Reading the interface of a nanobody designed against UbiT

The target is UbiT, an accessory factor for anaerobic ubiquinone biosynthesis, from Pseudidiomarina. Every structure and binding outcome here is computed, and none is measured.

Target sequence: MVIPKVVEQLPAVTKACLRYTPDALIAASMSAAMNQILRHELRRGEFAFLQHRWVRVQVTDLDFSFYVSVAADEARPRLQVSVREQAADVTMRGEMPSLLLMISNKVDPDTLFFRRKLLIAGDTELGLQIKNLLDTIELKERLPGFLYRLSDQVAEQILTQQSLTGVN

Starting nanobody: QVQLQESGGGLVQPGGSLRLSCAASGLTGDVYSMSWYRQAPGKERELVATTDSFDGSTQYADSVKGRFTISRDNAKNTVSLQMNSLKPEDTAVYYCNLLLFEGGSLKIYWGQGTQVTVSS

Backbone model:
Amino acid sequence: MVIPKVVEQLPAVTKACLRYTPDALIAASMSAAMNQILRHELRRGEFAFLQHRWVRVQVTDLDFSFYVSVAADEARPRLQVSVREQAADVTMRGEMPSLLLMISNKVDPDTLFFRRKLLIAGDTELGLQIKNLLDTIELKERLPGFLYRLSDQVAEQILTQQSLTGVN
Amino acid sequence: QVQLQESGGGLVQPGGSLRLSCAASGLTGDVYSMSWYRQAPGKERELVATTDSFDGSTQYADSVKGRFTISRDNAKNTVSLQMNSLKPEDTAVYYCNLLLFEGGSLKIYWGQGTQVTVSS
Repeated sequence: MVIPKVVEQLPAVTKACLRYTPDALIAASMSAAMNQILRHELRRGEFAFLQHRWVRVQVTDLDFSFYVSVAADEARPRLQVSVREQAADVTMRGEMPSLLLMISNKVDPDTLFFRRKLLIAGDTELGLQIKNLLDTIELKERLPGFLYRLSDQVAEQILTQQSLTGVN
Repeated sequence: QVQLQESGGGLVQPGGSLRLSCAASGLTGDVYSMSWYRQAPGKERELVATTDSFDGSTQYADSVKGRFTISRDNAKNTVSLQMNSLKPEDTAVYYCNLLLFEGGSLKIYWGQGTQVTVSS
């Protein structure tokens, strides 16, 4: 069971942690996590459309952006993550709770775009490809059972706080 | 049914100008963005210019910046691309792209394409 007050404070705590963490450590940690979680899609070549393309994820309540691309190693594709400001082909923009909901199984991601909780700017074909690929990923199969249950409870609390319950 | 009708392509000499137009009809939802893409023979399709519905901001590929201008007429659901100072490298099929919020979903639509050829 997650405590509602803890979920409400997640953006503030995360922002503070990012402020005091070196950029290189943030990028390395995110890269390691994303490559592990998305390893099946990477090995199947489902991220090939990102080669030589950059996606900016702009997390507005954290005042933080990170950039994602795919390395050109054809035998073993890997996600590249940067946190230094750079040009991007597409930006996916929203607050941390909304972005967490996008990767959850709790809500249809298109509802978040309809309600302006998330925005795509730039190369919208690329943005839609990313959204549709992420929509096919089920965290239940990617996380240890207890981490999945925690993430599920956090997403459920976010839905309740945003009055999005029953949206799917 | 959503339809995208492109026009304005053709043959032009280097340094010339063309204006492409794309009219969207049959819309069943709100336009999220309208864009122009192009595909040269043997190359992948690339974004040329886009405008969004939120603040009207525009973005351009580096190769066309300063030469091409995207504009949109919301009343007619039409997007135009003014192409000035055309180069042989701009030769491609140009596609209109529409991202539409329809029936609770984001849907993408493509035009049939219009050929632009820049040659002496």

Residues are numbered sequentially along each chain, without an antibody numbering scheme. In the starting model, the binder's CDR3 lies against target helices: L99 packs on target T124, F101 on target F114, L106 on target F113, and I108 on target E125 and L128. CDR2 reaches a target strand and nearby loops, with T50 against target G122 and F54 against target R116 and L119. In CDR1, S33 hydrogen bonds to target T124. The framework joins in, as Y37, R45, L47 and W110 gather around target D123 and E125.

Each variant carries a mutation in the binder and is compared with the incumbent, the best design so far.

Problem. F101, in CDR3, packs on F114 in a target helix. Does F101S make the binder stick better?

Solution. No, predicted binding is far worse, and the model cannot place the variant with confidence. Serine is small and polar, so it probably leaves bare the hydrophobic surface that the ring covers. The starting design stays the incumbent.

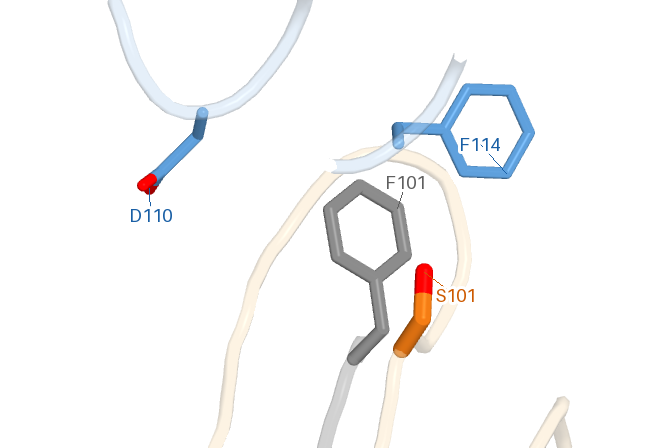
F101S near target D110 and F114, with the old side chain in gray, the new one in orange and target residues in blue. These views use one predicted model apiece and draw its polar contacts as dashes; only those that persist from model to model count as bonds in the text.

Problem. L106, in CDR3, packs on target F113 and hydrogen bonds through its backbone to target D110. Does L106D reduce the binder's hold?

Solution. Yes, the predicted hold is greatly reduced, with no dependable pose, and the mutation is dropped. Aspartate likely sacrifices hydrophobic packing while bringing a negative charge close to the acidic target D110.

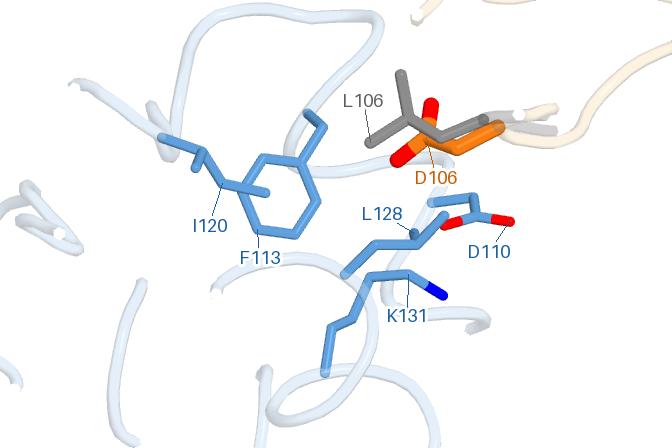
L106D laid onto the earlier design's pose, with target D110, F113, I120, L128 and K131.

Problem. Q59, in CDR2, only grazes target A121 and G122. Is Q59S tolerated without loss of affinity?

Solution. Yes, predicted affinity is about unchanged. Serine still brushes target G122, and such a marginal contact apparently leaves little to lose. With no gain, the incumbent keeps Q59.

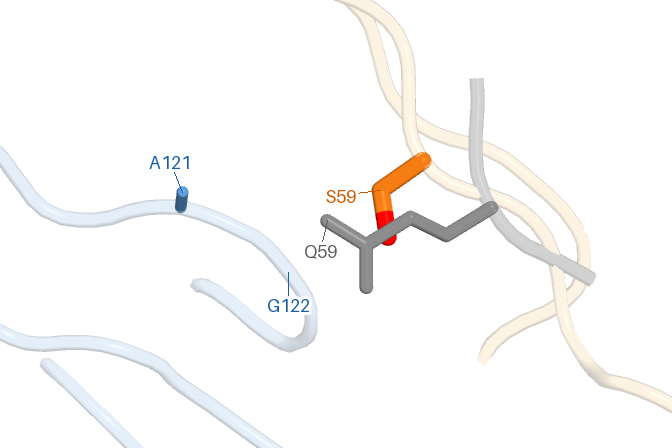
Q59S beside target A121 and G122.

Problem. The ring of binder F101 rests on target F114. Would you expect F101I to loosen the hold?

Solution. Yes, the computed hold loosens, so F101 stays. Isoleucine still packs on target F114, but its branched side chain probably matches that aromatic partner less well than a broad, flat ring does.

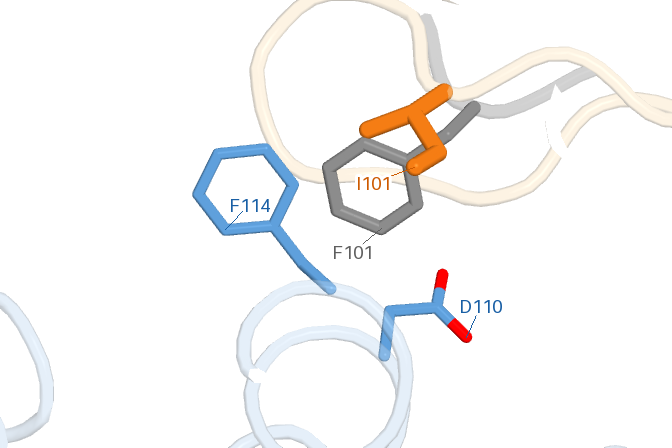
F101I with target D110 and F114.

Problem. Leucine is another hydrophobic candidate for the same contact between binder F101 and target F114. Would F101L hurt the grip?

Solution. Yes, it is predicted to weaken binding severely, leaving no convincing pose, and it is set aside. Hydrophobicity alone seems insufficient here. The contacts do not explain why leucine fares worse than isoleucine.

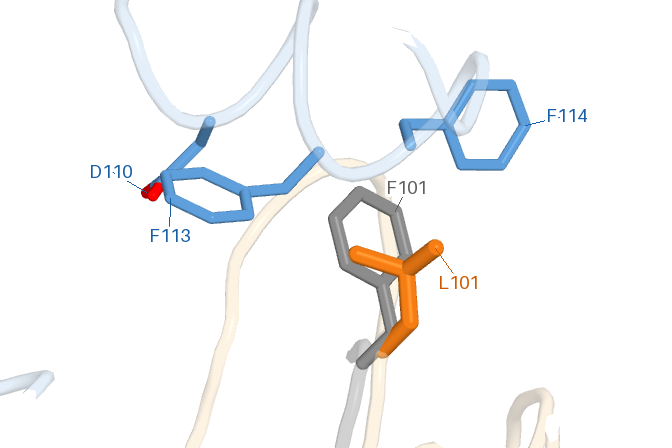
F101L with target D110, F113 and F114.

Problem. I108, in CDR3, packs on E125 and L128 of a target helix. Does I108L make the binder stick better?

Solution. Yes, predicted binding improves. Leucine keeps both partners, and binder L106 gains packing on target K131. Moving the side chain's branch point outward may let this part of CDR3 settle more snugly. I108L joins the incumbent.

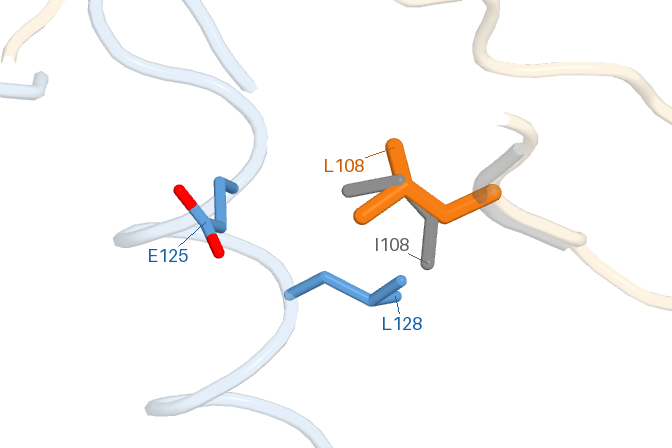
I108L against target E125 and L128.

Problem. Binder L106 now packs on target D110, F113, L128 and K131, and retains its backbone hydrogen bond to target D110. Does L106F reduce the hold?

Solution. No, the modelled hold is essentially unaffected. Phenylalanine keeps the contacts with target D110 and F113 but trades target L128 and K131 for F114. Elsewhere, binder Y32 and D52 pick up polar contacts with target R116. The gains and losses may cancel, and either hydrophobic residue seems to suit a site where aspartate does not. The incumbent keeps L106.

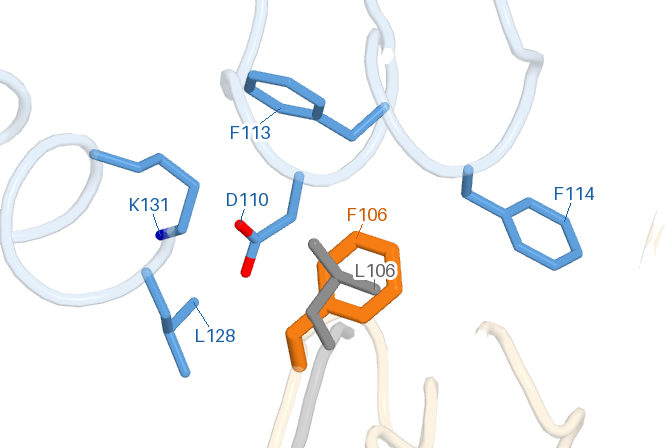
L106F among target D110, F113, F114, L128 and K131.

Problem. In the incumbent, L99 of CDR3 makes only light contact with target T124 and L128. Is L99I tolerated without loss of affinity?

Solution. Yes, with computed affinity much the same. Isoleucine packs more fully on both residues, a reminder that extra contact need not improve a prediction. L99 remains.

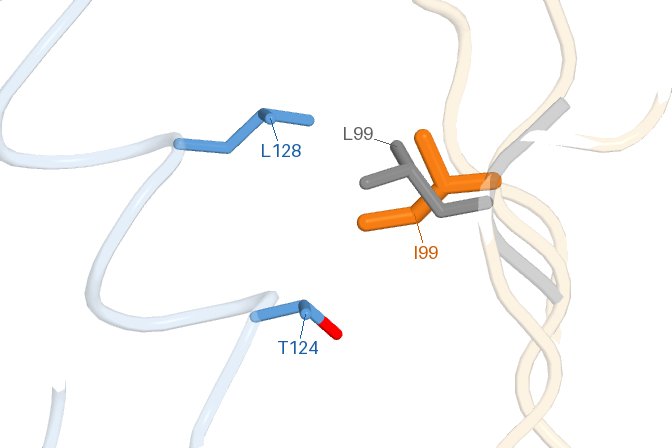
L99I beside target T124 and L128.

Problem. S105, in CDR3, just brushes target D110. Would you expect S105K to loosen the hold?

Solution. No, it is predicted to tighten it. Lysine forms salt bridges with target D108 and D110 and also packs on the latter. Its length and positive charge probably let it use an acidic patch that serine hardly reaches. The incumbent becomes I108L+S105K.

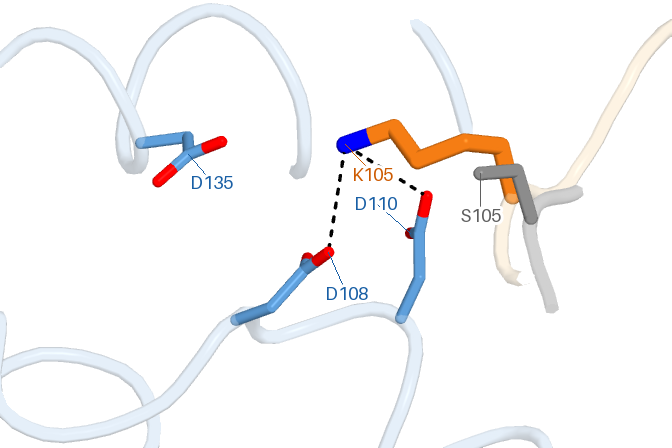
S105K with target D108, D110 and D135.

Problem. S35, in CDR1, lies at the edge of contact with target T124. Would S35R hurt the grip?

Solution. Yes, the expected grip is far weaker, and no reliable pose emerges. One possibility is that a long, charged side chain finds too little room between the two proteins here. The incumbent keeps S35.

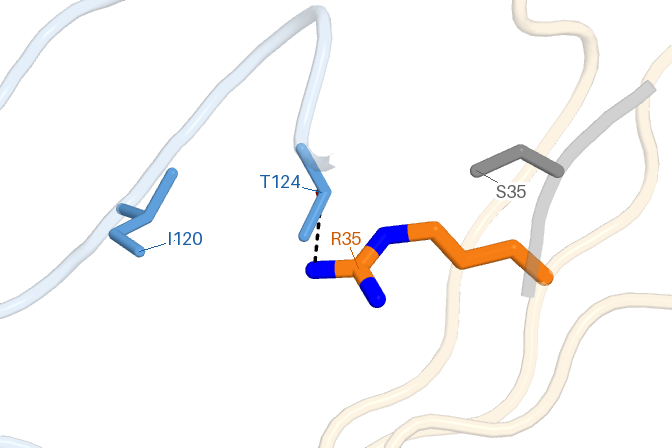
S35R near target I120 and T124.

Problem. S33, in CDR1, now touches target T124 only faintly. Does S33A make the binder stick better?

Solution. No, predicted binding stays roughly where it is. Alanine makes the same faint contact, while binder L106 loses its packing on target D110. The serine hydroxyl seems dispensable, despite its hydrogen bond in the starting model. The mutation is not carried forward.

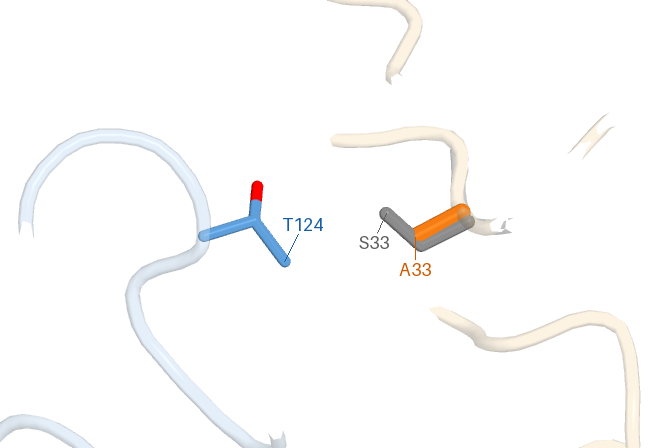
S33A next to target T124.

Problem. M34, in CDR1, has no consistent contact with the target. Does M34N reduce the hold?

Solution. No, the computed hold scarcely changes. Asparagine also stays clear of the target, and a new salt bridge between binder D52 and target R116 brings no evident benefit. This position usually faces a nanobody's core, so the result says little about folding stability. M34 stays.

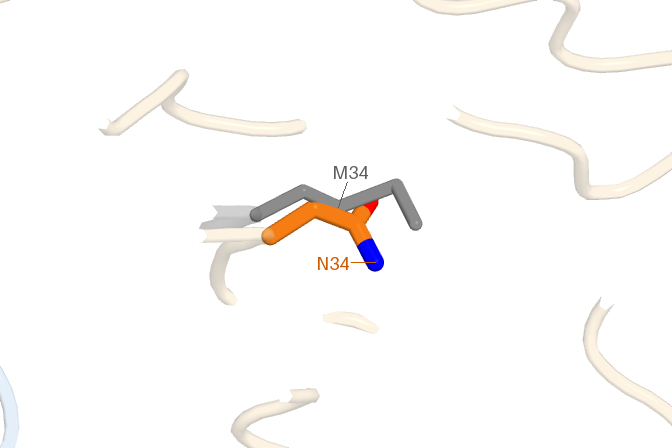
M34N, with no target residue close enough to be drawn.

Problem. Y32, in CDR1, packs on target F113 and hydrogen bonds to the backbone of I120 in the target strand. Is Y32H tolerated without loss of affinity?

Solution. Yes, predicted affinity holds about level. Histidine gives up both interactions and packs on target I120 instead. A polar aromatic ring may be an adequate substitute even without that hydrogen bond. The incumbent retains Y32.

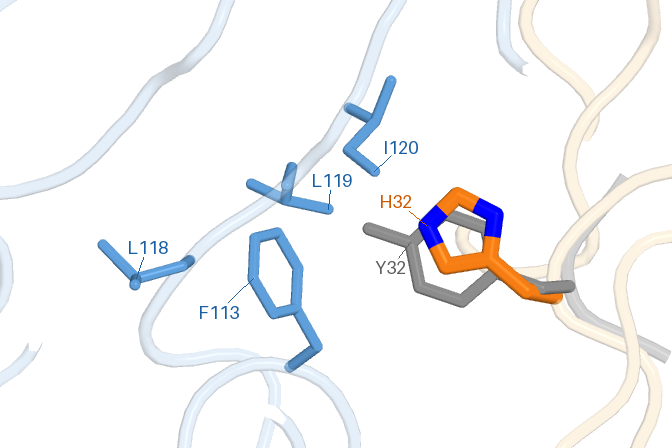
Y32H with target F113, L118, L119 and I120.

Problem. D52, in CDR2, makes no lasting target contact in the incumbent. Would you expect D52L to loosen the hold?

Solution. No, the modelled hold tightens. Leucine packs on L119 and A121 of the target strand, and binder Y32 gains packing on target I120. These nonpolar side chains likely suit leucine better than they suit a charged aspartate. The incumbent becomes I108L+S105K+D52L.

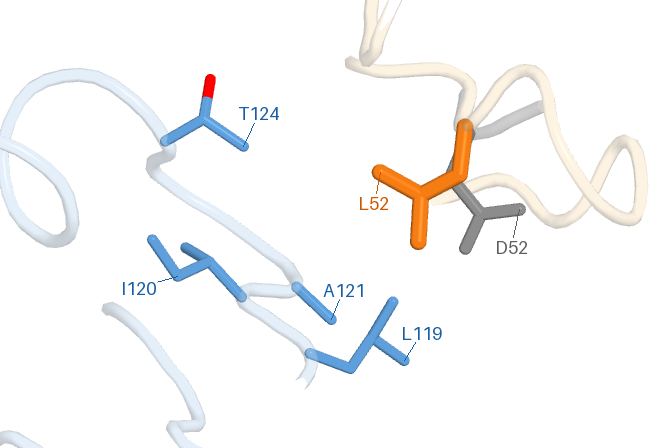
D52L with target L119, I120, A121 and T124.

Problem. Binder Y32 now both packs on target I120 and hydrogen bonds to its backbone. Would Y32A hurt the grip?

Solution. Yes, it is predicted to weaken binding greatly. Alanine makes no steady target contact, and binder Q59 loses its packing on target G122. Binder K105 and L108 gain packing on target D110 and L128 respectively, but this apparently cannot offset the loss of the ring and its hydroxyl. The incumbent stands.

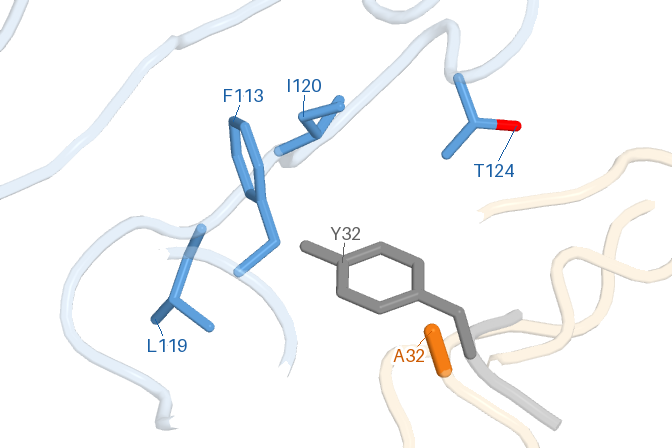
Y32A with target F113, L119, I120 and T124.

Problem. Phenylalanine has the ring of binder Y32 without the hydroxyl that reaches the backbone of target I120. Does Y32F make the binder stick better?

Solution. No, predicted binding is worse, though less so than with alanine, and Y32 stays. The ring packs on target L119 and I120, but the hydrogen bond is gone. Histidine also lacks that bond and is tolerated, albeit before D52L, so the preference may be for a ring with a polar group more than for one particular bond.

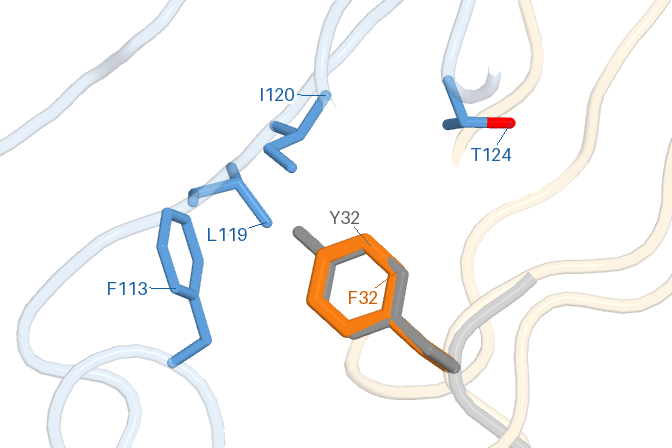
Y32F with target F113, L119, I120 and T124.

Problem. In the current incumbent, binder F101 packs on both target F113 and F114. Does F101I reduce the hold in this setting?

Solution. Yes, the predicted hold is again reduced. Isoleucine reaches only target F114. Binder L52 also loses its packing on target L119, while binder L108 gains packing on target L128. The aromatic ring still appears to fit best, and the mutation is dropped.

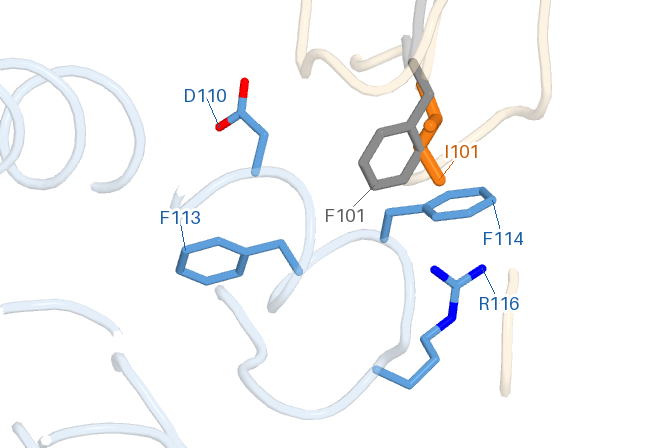
F101I with target D110, F113, F114 and R116.

The best design overall is I108L+S105K+D52L. It is predicted to bind far better than the starting design, and its interface is modelled with confidence.

Final sequence: QVQLQESGGGLVQPGGSLRLSCAASGLTGDVYSMSWYRQAPGKERELVATTLSFDGSTQYADSVKGRFTISRDNAKNTVSLQMNSLKPEDTAVYYCNLLLFEGGKLKLYWGQGTQVTVSS

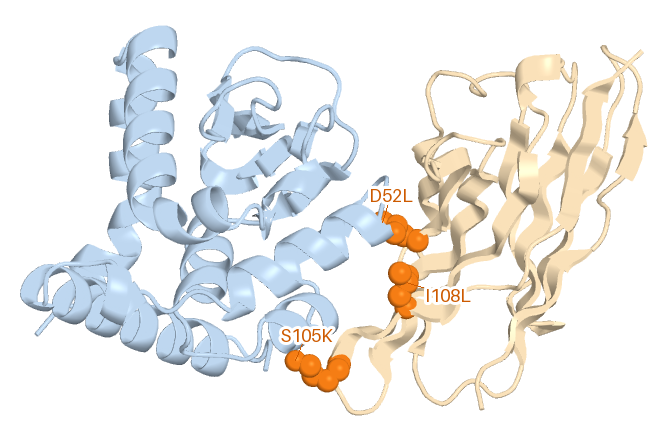
The final complex, with the target in pale blue, the binder in pale orange and the side chains that differ from the start as orange spheres.

Against the target's helices, the predictions favor phenylalanine at binder position 101, covering target F113 and F114, and a sizeable hydrophobic residue at 106, either leucine or phenylalanine. They prefer leucine to isoleucine at binder 108, beside target E125, and reward lysine at binder 105, facing target D108 and D110. Along the target strand, they favor leucine at binder 52 against target L119 and A121, and a polar aromatic residue at binder 32, where tyrosine meets the backbone of target I120.

Binder Y37, L47, F54 and W110 also contact the target in both the starting and final models, but no variant tests them. The substitutions tried at binder 33, 34, 59 and 99 make little predicted difference. The changes the predictions advise against are serine, isoleucine or leucine at binder 101, aspartate at 106, arginine at 35, and alanine or phenylalanine at 32.